A tryptophan on one of the target's helices, with a histidine and a leucine nearby, marks the site studied here. The target is a DUF6388 family protein from an unclassified Pseudomonas, possibly just one domain of it, and its partner is an 80-residue minibinder. All structures and binding outcomes here are computed predictions, with no laboratory measurement behind them.

Target sequence: MYGSNNVSQKALLKFIAQRPWIVQQLKALKVRPVDSRAALDDDQVFHISRLIDDEASAAGMASWELMLILESDSPSDLRELQIKAHQELAEMVDMEWHDYCQLNGLDFK

Starting binder: MSEEEREERLRALNMAKMAAWVFKRAAEKAEAEGESPEIVRMYYDRKEIFQSLADELLREDGDVSYEDVKDIARRVFAER

Structure prediction before any mutation:
Amino acid sequence: MYGSNNVSQKALLKFIAQRPWIVQQLKALKVRPVDSRAALDDDQVFHISRLIDDEASAAGMASWELMLILESDSPSDLRELQIKAHQELAEMVDMEWHDYCQLNGLDFK
Amino acid sequence: MSEEEREERLRALNMAKMAAWVFKRAAEKAEAEGESPEIVRMYYDRKEIFQSLADELLREDGDVSYEDVKDIARRVFAER
Repeated sequence: MYGSNNVSQKALLKFIAQRPWIVQQLKALKVRPVDSRAALDDDQVFHISRLIDDEASAAGMASWELMLILESDSPSDLRELQIKAHQELAEMVDMEWHDYCQLNGLDFK
Repeated sequence: MSEEEREERLRALNMAKMAAWVFKRAAEKAEAEGESPEIVRMYYDRKEIFQSLADELLREDGDVSYEDVKDIARRVFAER
């Protein structure tokens, strides 16, 4: 069973912690203020996710890539998270790992 | 919605975005290699399928599940 390795509340909380100005943006959208000790509600999750999408687009990367960067604790942790995310997609679409990597131009192992 | 349902929707959203990214890269590679416009358009069309699923998953009233994303992705990737 794969856990929430590709998407997590950790990434969303870290995004906010690194960007204090988001507090005012959420307030303007009438979203409940974030408390890092409490679980994010649906409204918070999806508004923060859209802000992540915007930043990833501005940075020229995919939002799933930015999510993994935010979730990771180190460059080696990021590499492991990226491999697992690709493995999950390959499994979901019933594609052999070698074929998946070749299709995507990826060199894992 | 419950925390479990929220996590599943976020997982589905991430997978739809990854699938869209795969076909966007395939389209860009096909363009760079001089593939026919029909092949390039096919890859962009597939990218748009998954982008639309991701957009639906972000809607408050959206009705797309992880299994829906999985079923569509299996069909589309089988045709590569």

The binder's first helix supplies most of the starting interface, assisted by the second and third. Each trial makes one edit to the incumbent, the best design so far, and is judged against it.

What happens when binder Leu58, in the second helix, is enlarged by Leu58→Trp?

Result: Predicted binding is about the same, so leucine stays. Leucine rests against the target's Phe46, and tryptophan also reaches Ser49 and Arg50. The wider contact brings no evident gain.

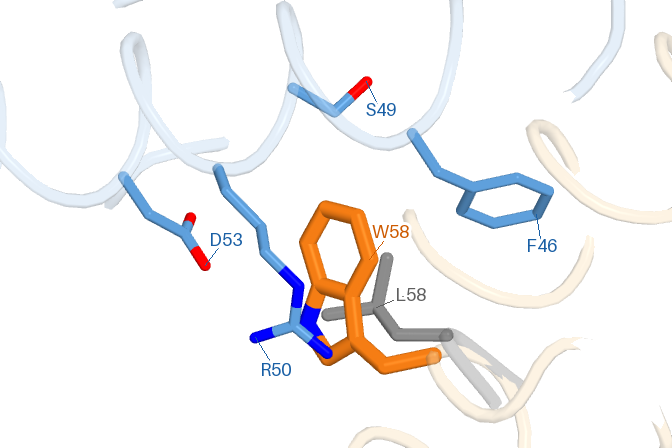
Leu58→Trp beside target Phe46, Ser49, Arg50 and Asp53, with the old side chain gray, the new one orange and target residues blue. The close-ups each come from a single predicted structure, whose polar contacts are dashed; the description keeps to bonds found in a majority of the models.

How does Ala19→Gln, in the binder's first helix, fare?

Result: It is predicted to destabilize the complex severely and is dropped. Alanine only grazes the target's Leu89, and with glutamine no reliable binding arrangement emerges. A longer, polar side chain may be hard to fit beside that hydrophobic residue.

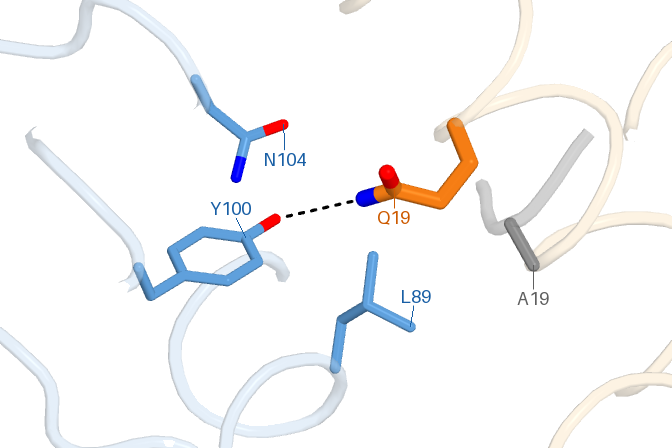
Ala19→Gln with target Leu89, Tyr100 and Asn104.

What does Met18→Ala do at the neighboring binder position?

Result: The variant is a far poorer predicted binder, and methionine stays. Methionine lies against the target's Trp64, Ala85 and His86, whereas the alanine version cannot be placed with confidence. Shortening the side chain probably leaves a hydrophobic hollow unfilled.

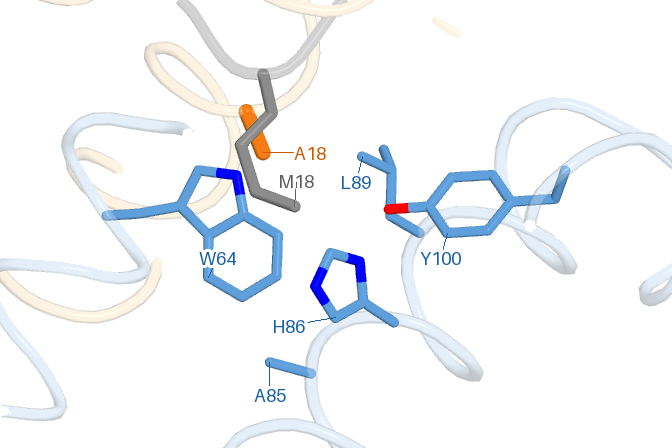
Met18→Ala with target Trp64, Ala85, His86, Leu89 and Tyr100.

What follows from Met1→Arg, at the binder's N-terminus?

Result: Expected affinity hardly moves, and the incumbent stands. Both side chains touch the target's Asp42. Arginine adds a salt bridge to it, but binder Leu10 loses contact with target Val45. A charge pair at a chain end may be too exposed to contribute much.

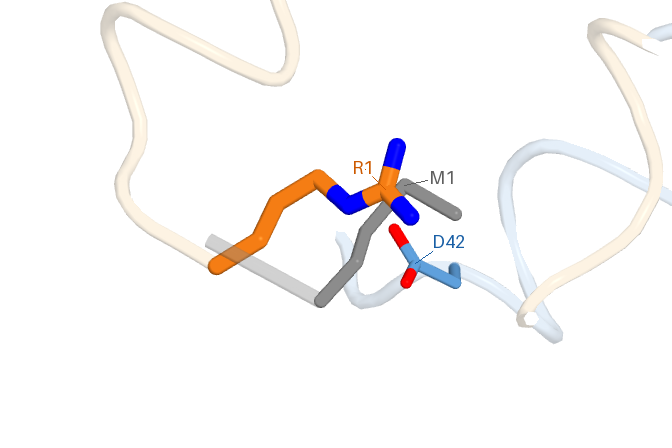
Met1→Arg with target Asp42.

How does Val22→Tyr affect the binder's first helix and its fit?

Result: It scores about level with the incumbent and is not kept. Valine touches the target's Asn104, while tyrosine extends to Leu89, Tyr100 and Leu103 as well, and binder Asn14 meets target Trp64. There seems to be room for a ring, but little reward.

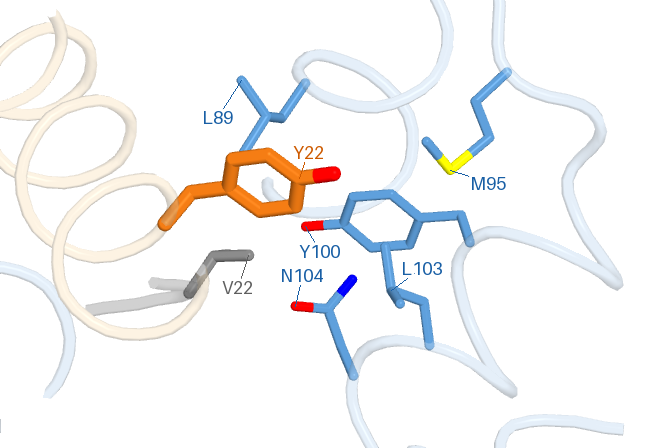
Val22→Tyr with target Leu89, Met95, Tyr100, Leu103 and Asn104.

What about Ala19→Met, a nonpolar replacement in the same helix?

Result: This edit is predicted to impair binding, though less than glutamine, and is discarded. Methionine makes fuller contact with the target's Leu89 than alanine does. Since both longer residues lose, space is probably tight, with polarity an added cost.

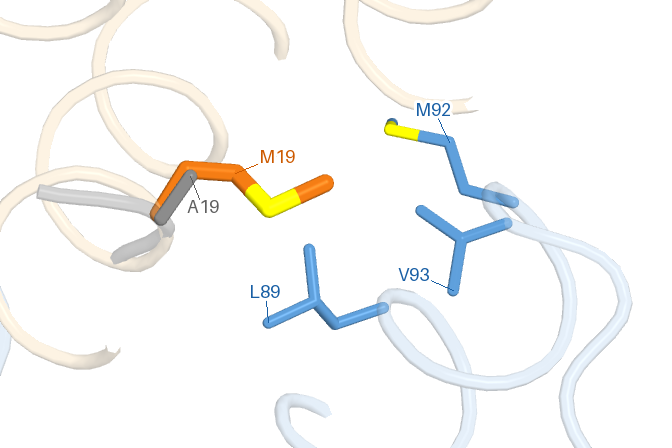
Ala19→Met with target Leu89, Met92 and Val93.

What is the effect of Arg25→Ile, farther along that helix?

Result: Affinity is expected to fall, so arginine remains. Arginine donates a hydrogen bond to the backbone of the target's Asn104. Isoleucine has no side-chain donor and merely brushes that residue, which likely explains the loss.

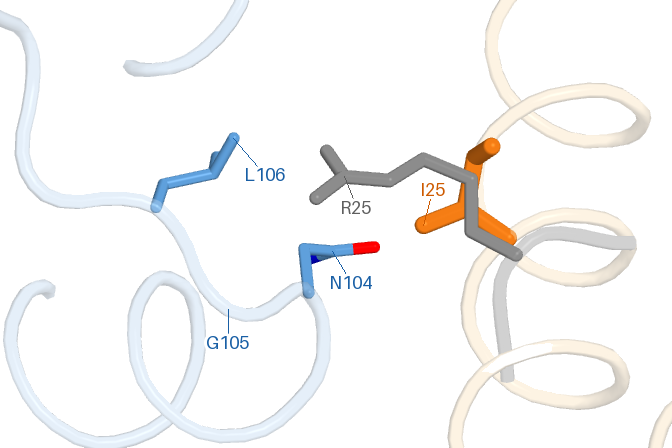
Arg25→Ile with target Asn104, Gly105 and Leu106.

How does the complex respond to Met15→Phe in the binder's first helix?

Result: The variant scores below the incumbent and is set aside. Methionine fits against the target's Glu88, Leu89 and Met92, while phenylalanine keeps Leu89 and Met92 but misses Glu88. A flexible chain may follow this helical surface better than a rigid ring.

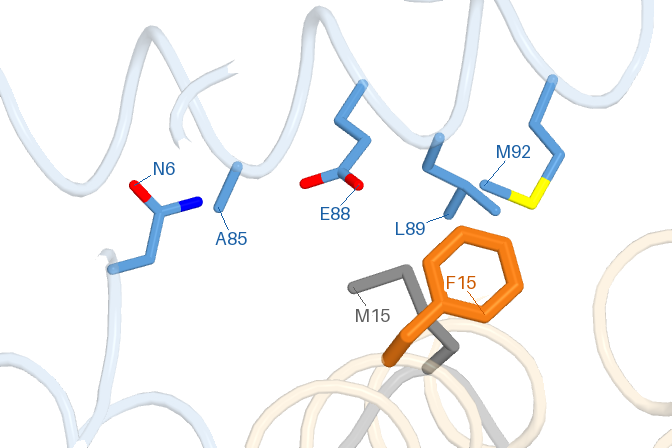
Met15→Phe with target Asn6, Ala85, Glu88, Leu89 and Met92.

What if the binder carries Arg25→Tyr?

Result: It is a poorer predicted binder, and arginine again stays. Tyrosine lies against the target's Asn104 and Gly105, and binder Arg74 gains a salt bridge with target Asp94. However, the hydrogen bond to the Asn104 backbone is gone, as with isoleucine, suggesting that packing does not replace it.

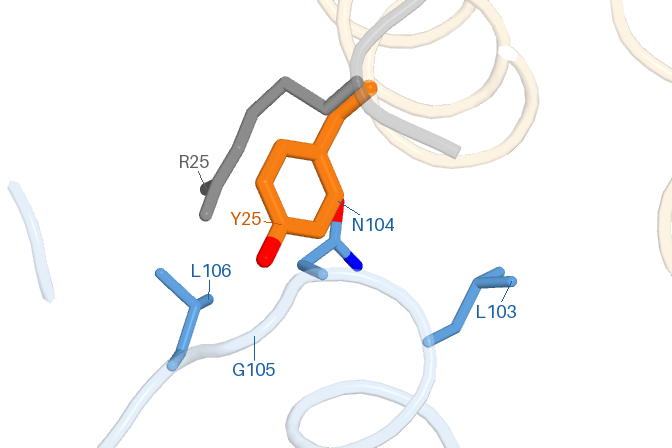
Arg25→Tyr with target Leu103, Asn104, Gly105 and Leu106.

How does Met18→Glu, which puts a charge on the binder's first helix, turn out?

Result: It is predicted to impair binding drastically and is rejected. Methionine's packing with target Trp64, Ala85 and His86 gives way to a complex with no dependable orientation. Glutamate has similar reach, but burying its carboxylate here is probably costly.

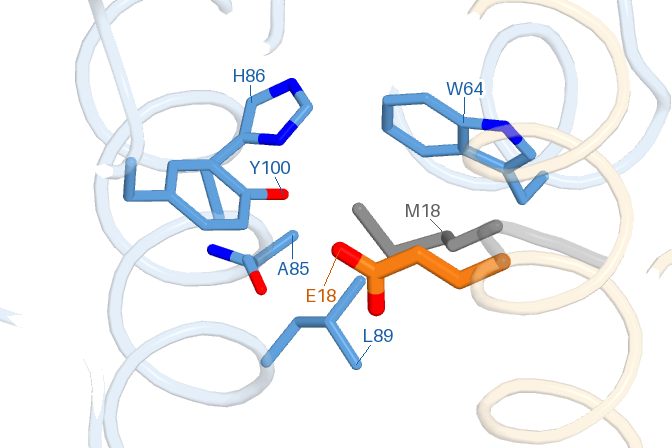
Met18→Glu with target Trp64, Ala85, His86, Leu89 and Tyr100.

What comes of Val22→Arg, a turn farther along?

Result: The edit is expected to reduce affinity, so valine is retained. Valine sits against the target's Asn104, whereas arginine only skims Leu103 and Asn104, and binder Arg6 loses touch with target Val45. Since tyrosine is tolerated, charge or poor packing is a likelier cause than size.

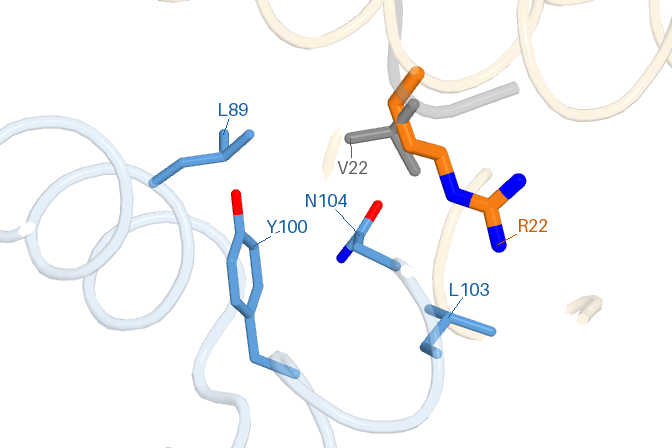
Val22→Arg with target Leu89, Tyr100, Leu103 and Asn104.

What does Leu13→Phe do, nearer the start of the binder's first helix?

Result: It is predicted to improve binding and becomes the new incumbent. Leucine has no consistent contact with the target, but phenylalanine reaches Asp53. Meanwhile the target's Phe46 gains binder Met1 as a partner and loses binder Leu58. The larger ring plausibly covers surface that leucine leaves unused.

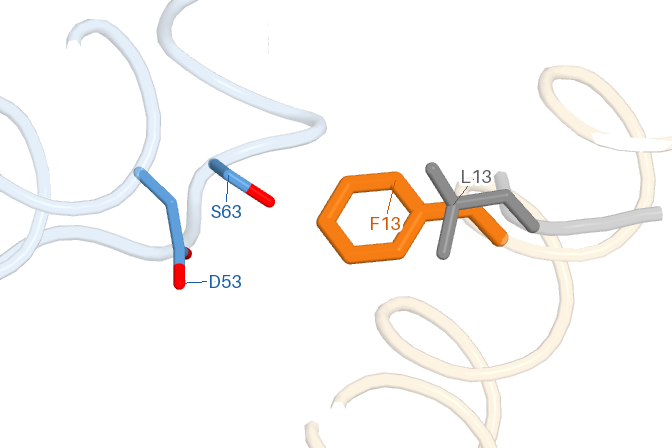
Leu13→Phe with target Asp53 and Ser63.

With Phe13 in place, how does the binder take Met18→Val?

Result: It scores below the incumbent, and methionine is kept. Valine holds on to the target's Trp64 and touches Leu89, but gives up Ala85 and His86. Binder Met1 also loses contacts with target Asp42 and Phe46, and binder Arg6 stops packing against Asp42. Valine does less harm than alanine or glutamate, suggesting that both nonpolar bulk and reach matter.

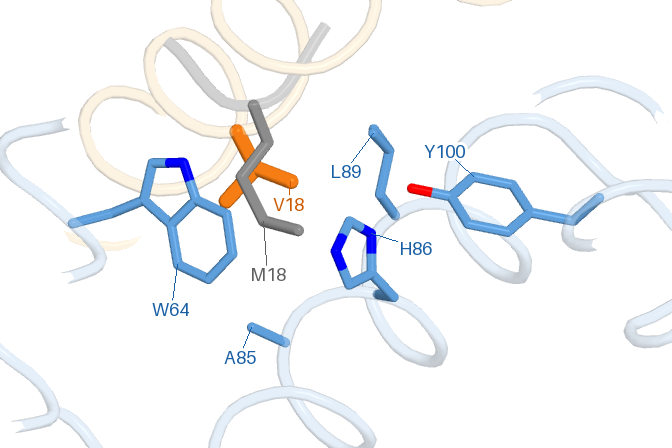
Met18→Val with target Trp64, Ala85, His86, Leu89 and Tyr100.

What happens with Arg6→Gln, early in the binder's first helix?

Result: Predicted binding is essentially unchanged, and arginine stays. Glutamine preserves the hydrogen bond to the target's Leu40 backbone and the contact with Val45. It trades the Asp42 salt bridge and packing against Asp41 for hydrogen bonds to Gln9 and Asp42. Binder Met1 and Leu58 lose target Phe46 and Arg50, respectively. Hydrogen bonding can apparently stand in for charge here.

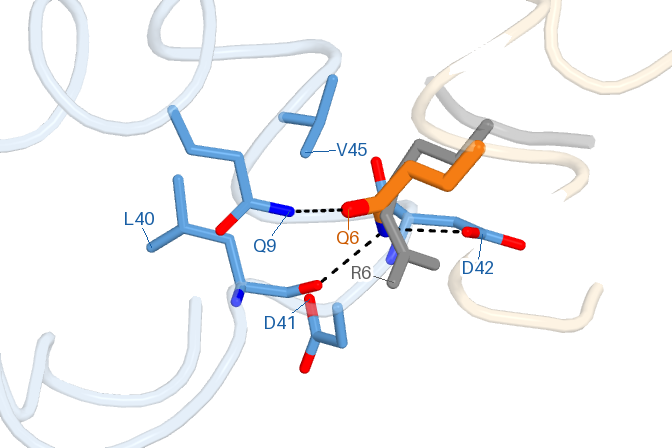
Arg6→Gln with target Gln9, Leu40, Asp41, Asp42 and Val45.

How does Leu58→Ile, a swap between isomers in the binder's second helix, compare?

Result: It is predicted to destabilize the complex and is not adopted. In this incumbent, leucine nestles against the target's Ser49 and Arg50, while isoleucine makes only glancing contact with them and Phe46. Binder Met1 also loses its backbone hydrogen bond to target Asp42. Given that tryptophan was tolerated earlier, branching close to the backbone may be the problem.

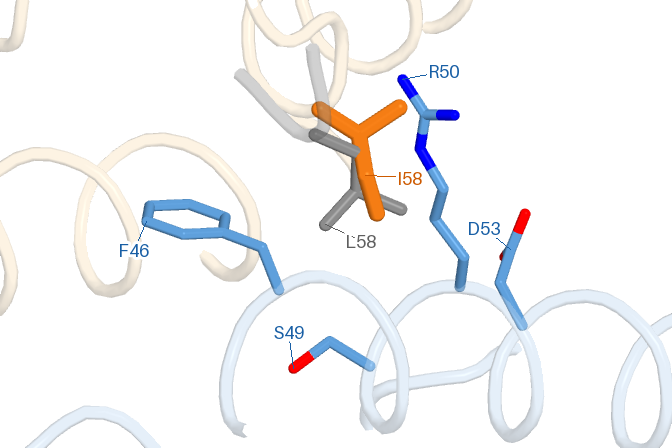
Leu58→Ile with target Phe46, Ser49, Arg50 and Asp53.

What about Leu57→Asn, the adjacent binder position?

Result: The variant is a poorer predicted binder, so leucine remains. Leucine just brushes the target's Phe46, and asparagine makes no lasting contact. Phe46 shifts from binder Met1 to Leu58. These small changes explain little, though asparagine may weaken the binder's own helix.

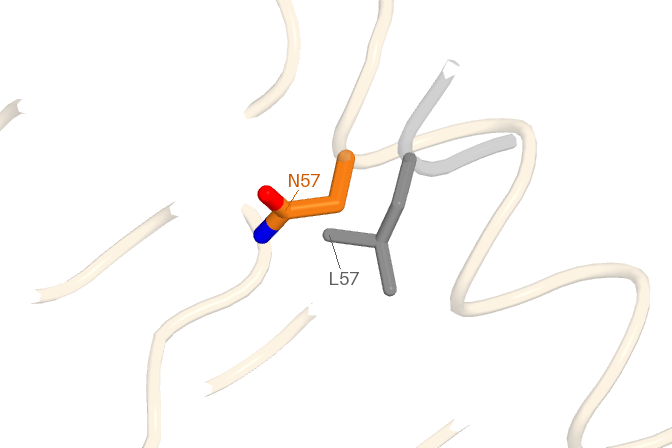
Leu57→Asn, with no target residue close enough to be drawn.

What does Lys17→Gly do in the middle of the binder's first helix?

Result: It is expected to enhance affinity and becomes the incumbent. Lysine's salt bridge with the target's Asp53 disappears, and glycine only grazes Trp64. However, binder Phe13 now meets target Ser63 and Met67, and binder Asn14 meets Trp64, while Leu58 loses its packing against target Arg50. Removing the side chain may let its neighbors settle closer, outweighing the lost charge pair.

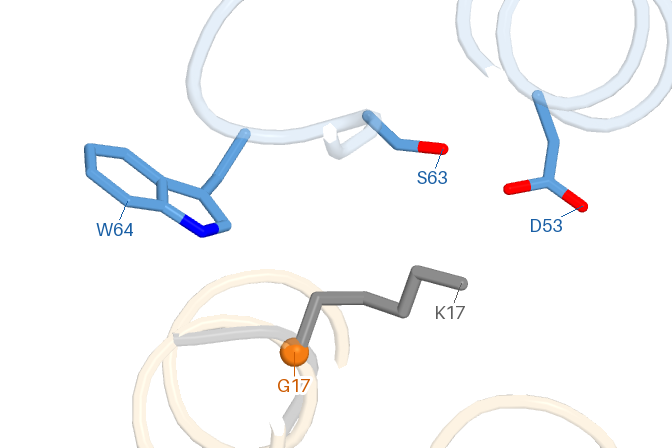
Lys17→Gly with target Asp53, Ser63 and Trp64.

The best design overall carries Leu13→Phe and Lys17→Gly. It is a far better predicted binder than the starting design, and its interface is modelled with confidence.

Final binder: MSEEEREERLRAFNMAGMAAWVFKRAAEKAEAEGESPEIVRMYYDRKEIFQSLADELLREDGDVSYEDVKDIARRVFAER

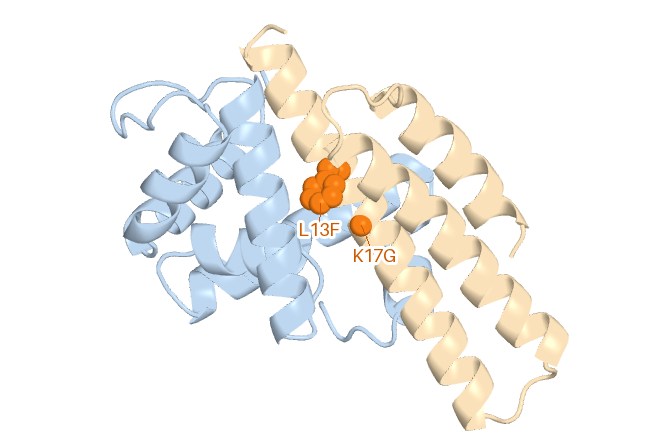
The whole final complex, with the target pale blue, the binder pale orange and the side chains that differ from the start as orange spheres.

For this target, the predictions favor a long, nonpolar side chain at binder position 18, where methionine fits against target Trp64, Ala85 and His86. They also favor flexible Met15 along target Glu88, Leu89 and Met92, a small residue at binder position 19, and Arg25 donating a hydrogen bond to the target's Asn104 backbone. Near target Ser63 and Met67, they prefer aromatic Phe13 together with Gly17, although glycine was tried only with that ring present. Binder position 6 accepts either arginine or glutamine as a donor, and leucine serves at 57 and 58. The third helix's contacts around target Met92 and Val93 persist but were not tested by edits.

The predictions argue against shortening or charging binder position 18, enlarging 19, and placing phenylalanine at 15, arginine at 22, asparagine at 57 or isoleucine at 58. Extra contacts and salt bridges do not by themselves improve predicted binding, and a close fit around the target's Trp64 appears to matter more.